# Designing a minibinder against a DUF4251 domain-containing protein

The binder covers two surfaces of its target, a DUF4251 domain-containing protein from Sphingobacteriaceae. One is a long N-terminal helix, hydrophobic in the middle and positively charged near its ends. The other is a patch of strands and loops bearing tyrosines and polar side chains. The binder has 91 residues, arranged as two helices joined by a loop.

Target sequence: MKTYKIRLWIMLLIMLSCFSVQAQKKDKQVAVKNMIDKRNYNFIAQTAIPTSGRTWNLTTEYTLTVTKDSIMCYLPYFGRAYVAPMDPTKGGIEFKSKKFDYKSVKGRKGGWDITITPNDTEDVRQLQLSISDDGYASLNVNSNNRQAISFNGYIEENTPKK

Starting binder: SISPSDKEEIIIHLILDILSTILMKIAVKINLKAIIKTRKKLKMMEGHKGDKKYKEDEKKYKRLIKQLIINIILYIISQILGKEEIIKLLQ

A model of the two together, with the target as the first chain:
Amino acid sequence: MKTYKIRLWIMLLIMLSCFSVQAQKKDKQVAVKNMIDKRNYNFIAQTAIPTSGRTWNLTTEYTLTVTKDSIMCYLPYFGRAYVAPMDPTKGGIEFKSKKFDYKSVKGRKGGWDITITPNDTEDVRQLQLSISDDGYASLNVNSNNRQAISFNGYIEENTPKK
Amino acid sequence: SISPSDKEEIIIHLILDILSTILMKIAVKINLKAIIKTRKKLKMMEGHKGDKKYKEDEKKYKRLIKQLIINIILYIISQILGKEEIIKLLQ
């Protein structure tokens, strides 16, 4: 085998590795898109970012579950409350909504900007979820009775945990 | 005295030197960009090492580093083969 043919083979291998890097990026993007198209995914919160005060690293599994017919929220709260809660033992952001508006638009830098407006909750006015093509996400929770709070995390497929 | 066939091979190797260097610059740029992006994500998740997402990105990071090292080795081998063959043909 002539040496320049061996060099051509080496160039092909390097070229294929470049395509492999780009193809893997595209595969992840397709997986994330499918979760959002199904509207059946979990947001897993990793950090909480109150409007004022410090950022909190979260060690307990705090989630926002998004399906076509329900929103289930189990998130902590850190920050300032404008109105005392009716149940003083409920300090977090915990609710289930079955009546909500859901709007998804393509983000300016790719990904998705999702706005969820529950119509059947006392405190949470709006959820703004920004999802990157690779599944990393941030969530902003706007409330009637408390300062807004943001969360950084990621989305994952919502599968039954049995 | 150098045969026309040997002149042709030398010219091919010189062209390959240029093309492989351009390809390697592109490959390093793509791979390094992906490595840096993935490392930033791992740093943001440092407190969540048991998380499925962290493990996925850690595996990706290790794979990208391995690919970069292999490409560097392949490029070095290609340049050595070219140099040795040109010297052989000029004898």

All structures here are computed, and each effect on binding reflects a prediction model's assessment of the interface, not a measurement. Each mutant is compared with its parent, the best design so far. Residues belong to the binder unless labelled as the target's.

## 1. R63H, Q79D and E85L

In the second helix, R63, Q79 and E85 hydrogen-bond to target Q24, R7 and T3, respectively. Replacing all three leaves predicted binding about the same, so the starting design remains the parent. Those bonds disappear, but I77 and L81 settle against target I6, R7 and I10, which may compensate.

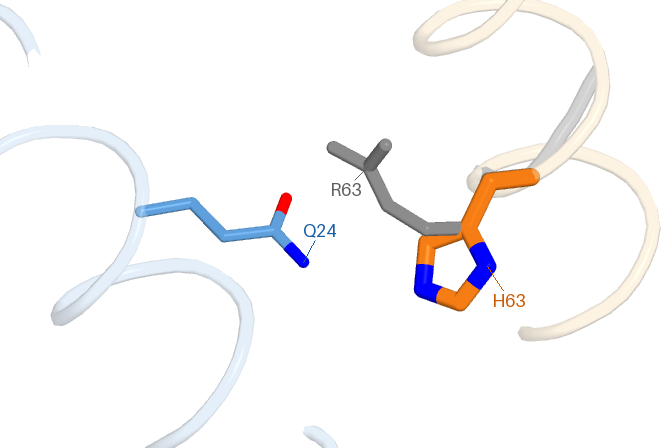
R63H near target Q24, with the old side chain gray, the new one orange and target residues blue. In every panel, a dashed line is a polar contact in that particular model; a bond that most other predictions lack is treated as absent in the text.

## 2. H48Q, S78D and E85N

Loop residue H48 bonds to the backbone of target Q46 and touches target L58, while S78 and E85 bond to target R7 and T3. The calculation finds little difference, and the parent stays. Q48 and N85 preserve their predecessors' bonds. D78 gains a salt bridge to target R7 as Q79 loses its bond there, suggesting an even trade.

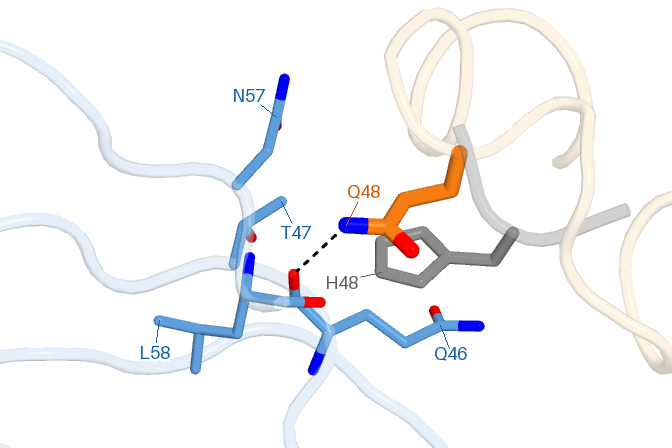
H48Q beside target Q46 and L58.

## 3. K41R

K41, in the first helix, forms a salt bridge with target D134 and rests against target Y136. Arginine is predicted to strengthen binding and is carried forward. It keeps both interactions and adds packing against target D134, which also gains a salt bridge from K37. The broader guanidinium group may fit this site more closely.

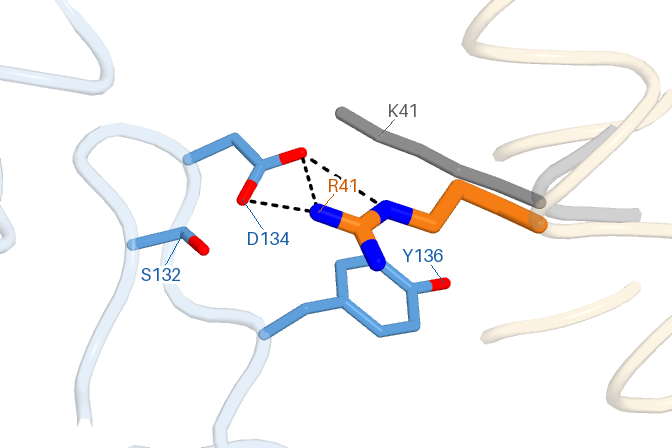
K41R beside target D134 and Y136.

## 4. R41N and K60E

R41 pairs with target D134, whereas K60, in the second helix, has no stable partner. The double mutation is computed to be favorable and becomes the parent. N41 hydrogen-bonds to target D134 and still touches target Y136, while E60 forms a salt bridge with target K28. Reversing a charge near that lysine plausibly helps, but neither mutation is tested alone.

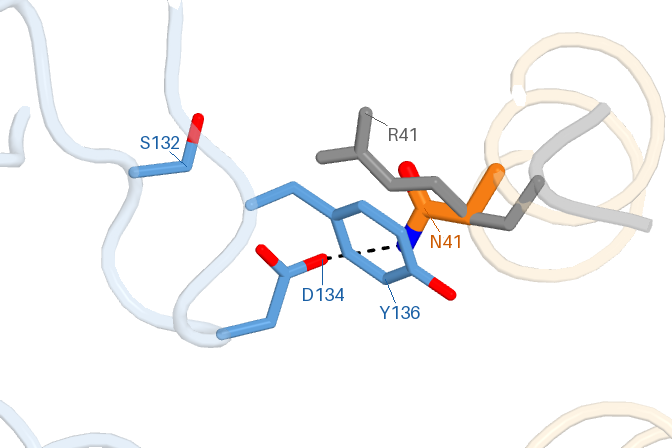
R41N beside target D134 and Y136.

## 5. E85Y

E85 hydrogen-bonds to target T3 at one end of the interface. Tyrosine is expected to bind about equally well and is not adopted. Y85 makes no lasting contact, while I77 and L81 again meet the target helix, so the original bond appears dispensable.

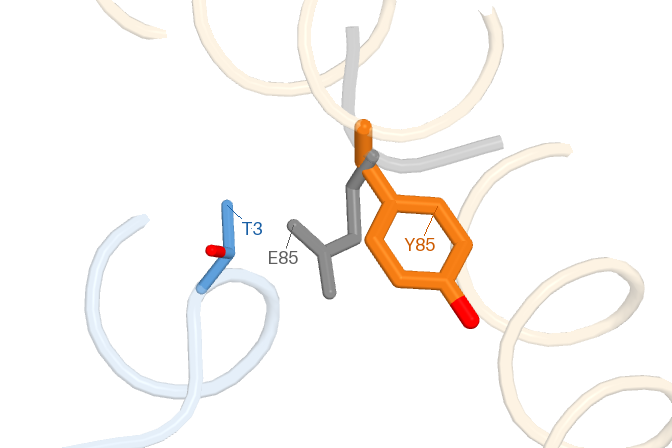
E85Y near target T3.

## 6. D51P, L64A and E85R

Loop residue D51 bonds to target Y154, L64 lies against target V21, and E85 bonds to target T3. This combination is disfavored by the calculation and dropped. Proline loses the hydrogen bond, alanine is too short to reach the valine, and R85 only touches target T3. Since position 85 tolerates other changes, the first two losses are likelier causes, though arginine could contribute.

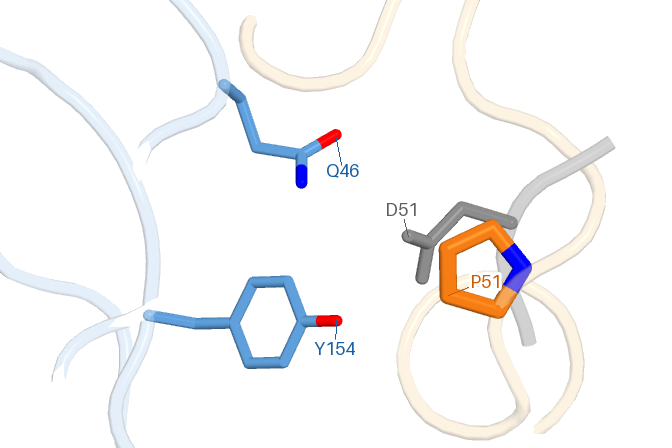
D51P near target Q46 and Y154.

## 7. K53W and D57Y

Early in the second helix, K53 lies across target Y136 and Y154 and bonds to the backbone of target D134. D57 bonds to target Y136. The mutant is expected to be a far weaker binder and is discarded.

W53 reaches target V32, M35 and the strand around target I155, while Y57 meets target K28 and D134. Both leave target Y136. The bulky rings may disturb the fit to this patch despite making new contacts.

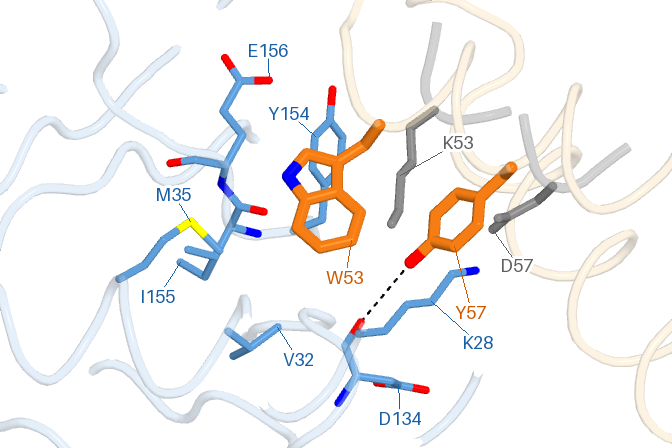
K53W and D57Y among target K28, V32, M35, D134 and Y154.

## 8. N41Y, S78Y and E85H

N41, S78 and E85 hydrogen-bond to target D134, R7 and T3, respectively. Together the mutations are predicted to weaken binding, so the parent stands. Both tyrosines keep their partners and add packing, and H85 merely touches target T3. However, H13 and L16 lose interactions with target R7, possibly through crowding by Y78.

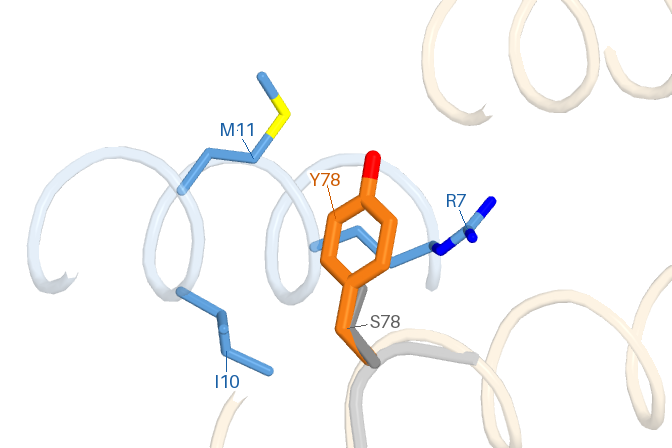
S78Y beside target R7, I10 and M11.

## 9. N31H, H48N and R63T

N31, in the first helix, has no consistent contact. H48 bonds to target Q46 and L58, and R63 to target Q24. The calculation favors this mutant, which becomes the parent.

H31 hydrogen-bonds to target S17 and nestles against target C18 and V21. N48 bonds to target Q46 and touches target T59, while T63 loses contact. Elsewhere, K52 pairs with target E156 and M44 reaches target G153. The longer reach of H31 is an attractive explanation, but the loop change could matter as much.

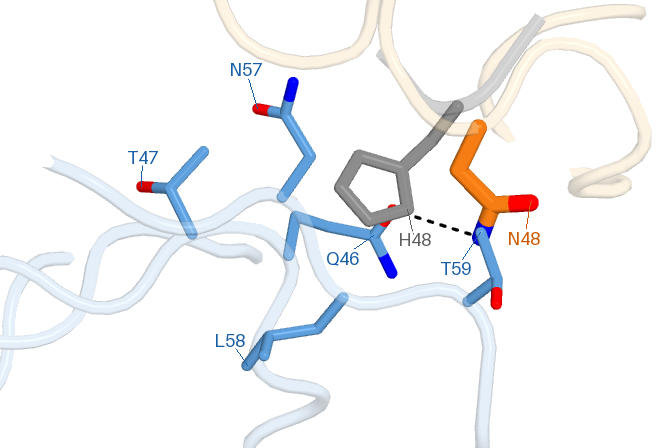
H48N beside target Q46, L58 and T59.

## 10. L19Y and D57A

L19 grazes target M11, and D57 bonds to target Y136. Computed binding hardly changes, and neither mutation is kept. Y19 remains peripheral, while alanine gives up the hydrogen bond. That tolerance suggests that losing this bond alone does not explain mutant 7.

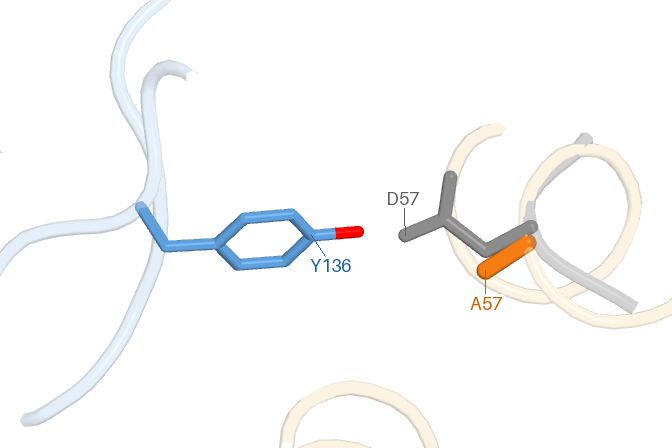
D57A near target Y136.

## 11. L19Y, S20W and E85H

L19 and S20 only brush the target helix, while E85 bonds to target T3. The calculation is indifferent to this set, leaving the parent in place. W20 covers target I10, M11 and I14, but S78 loses target I10 and H85 lacks the hydrogen bond. The tryptophan may largely replace existing packing.

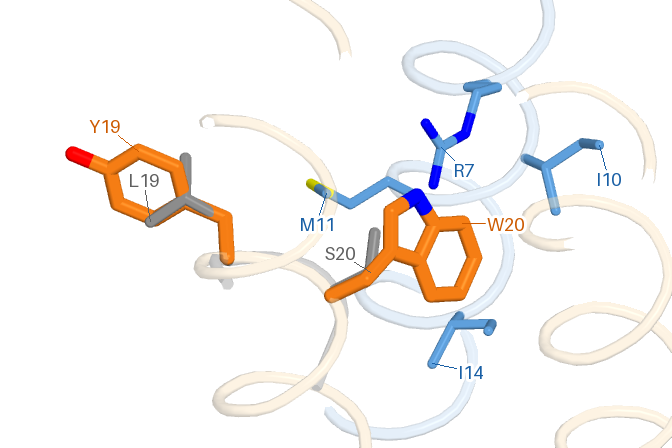
S20W and L19Y near target R7, I10, M11 and I14.

## 12. M45P and K52D

M45, late in the first helix, sits against target Q46, Y136 and Y154. K52 forms a salt bridge with target E156. The pair is computed to be unfavorable and is rejected. Those contacts vanish, along with some made by M44 and N48. Proline probably distorts the helix, and aspartate cannot form a salt bridge with glutamate, so either could be responsible.

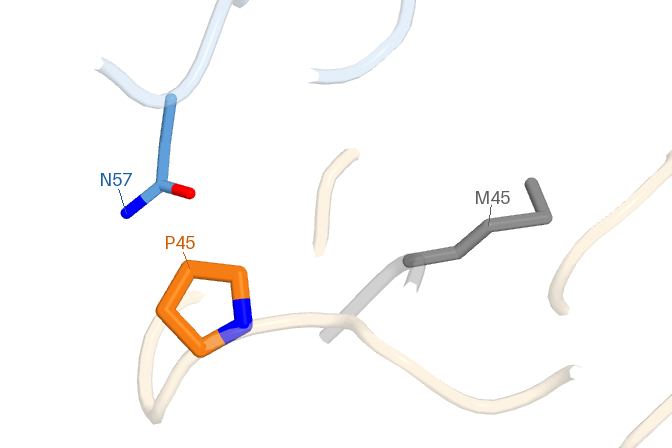
M45P near target N57, with the old binder laid onto the new pose.

## 13. L16E and Q67D

L16 contacts target Y4, R7 and L8, whereas Q67 skims target S17, S20 and V21. Predicted affinity is similar, and the parent is retained. E16 trades hydrophobic packing for a salt bridge with target R7, and D67 stays marginal. The first helix loses other contacts near the target's N-terminus, perhaps offset by gains at I77 and L81.

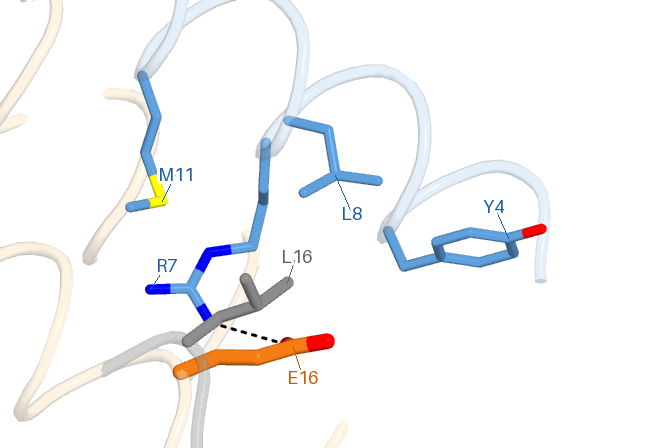
L16E beside target Y4, R7 and L8.

## 14. N48L and E85R

N48 bonds to target Q46 and touches target T59, and E85 bonds to target T3. Weaker binding is predicted, so both mutations are set aside. L48 and R85 touch target Q46 and T3 without hydrogen bonds. Histidine, glutamine and asparagine at position 48 all bond to target Q46, suggesting that polarity matters here. Yet R85 may share the blame: both mutants carrying it lose the salt bridge from E9 to target K2, although mutant 13 tolerates that loss.

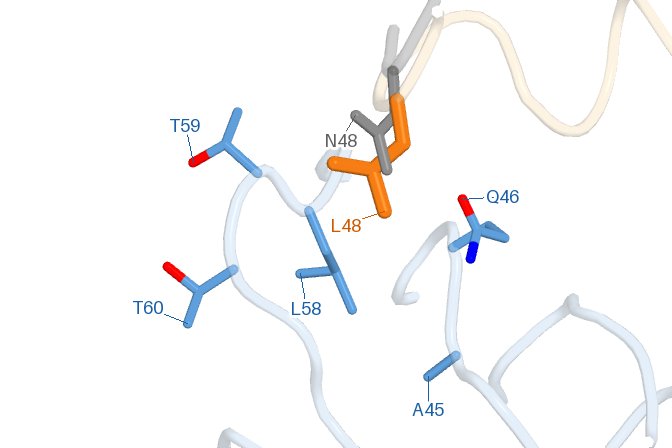
N48L beside target Q46 and T59.

## 15. D17S and H31Y

D17 forms a salt bridge with target R7, and H31 contacts target S17, C18 and V21. The change is computed to be roughly neutral and is not carried forward. The new serine hydrogen-bonds to target R7, and Y31 keeps the histidine's partners, so either polar ring seems to serve.

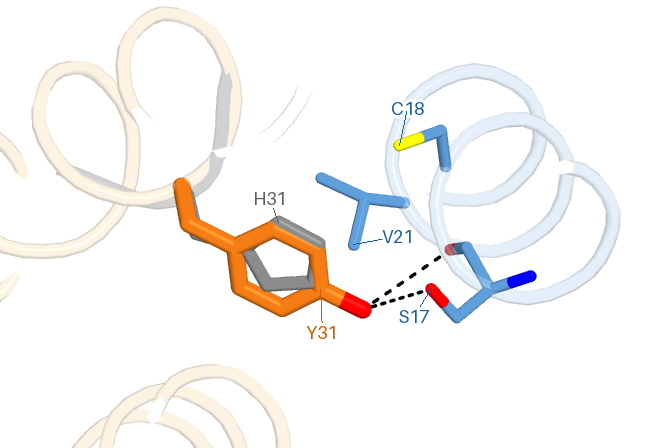
H31Y beside target S17, C18 and V21.

## 16. K53R

K53 stretches along target Y136 and Y154. Arginine makes no clear difference to modelled binding, and lysine stays. R53 keeps both tyrosine contacts, probably because it is similarly long and flexible. Its added bond to the backbone of target D134 brings no evident benefit.

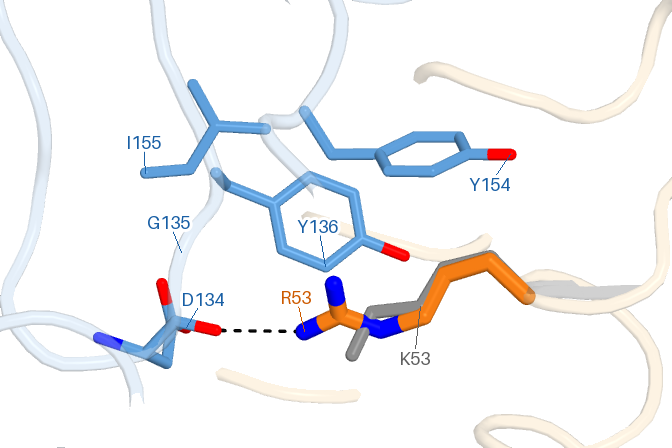
K53R beside target D134, Y136 and Y154.

## What the target wants from a binder

The best design is mutant 9, which carries N31H, K41N, H48N, K60E and R63T. It is expected to be a far stronger binder than the starting design, and its interface is predicted with confidence.

Final binder: SISPSDKEEIIIHLILDILSTILMKIAVKIHLKAIIKTRKNLKMMEGNKGDKKYKEDEKEYKTLIKQLIINIILYIISQILGKEEIIKLLQ

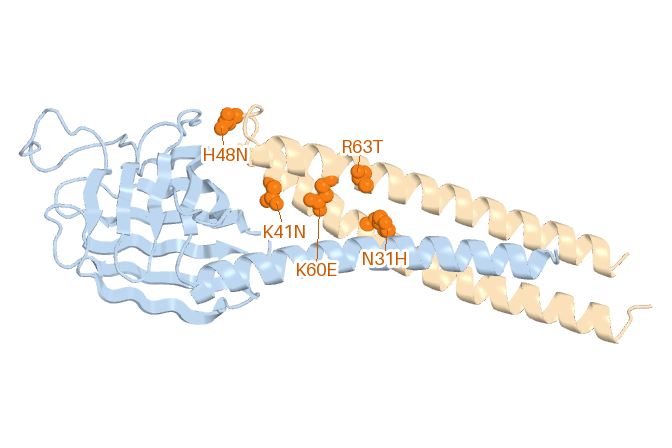
The final complex, with the target pale blue, the binder pale orange and side chains that differ from the start as orange spheres.

Along the target helix, the favored design places hydrophobic L23, I30, L64 and L74 against the nonpolar stretch and surrounds target R7 with polar H13, D17, S78 and Q79. The predictions also favor designs with a hydrogen-bonding ring at 31 and an acid at 60, opposite target K28.

On the strand patch, they favor arginine or asparagine at 41, methionine at 45, hydrogen-bonding side chains at 48 and 51, a positive charge at 52, and lysine or arginine at 53. Most of these preferences are inferred from combined mutations.

The calculations disfavor combinations that put proline at 45 or 51, leucine at 48, alanine at 64, arginine at 85, or paired bulky aromatics at 53 and 57 or at 41 and 78. Positions 19, 63 and, arginine aside, 85 appear tolerant. Overall, the predictions favor matching charges and hydrogen bonds while preserving the packing over target Y136 and Y154.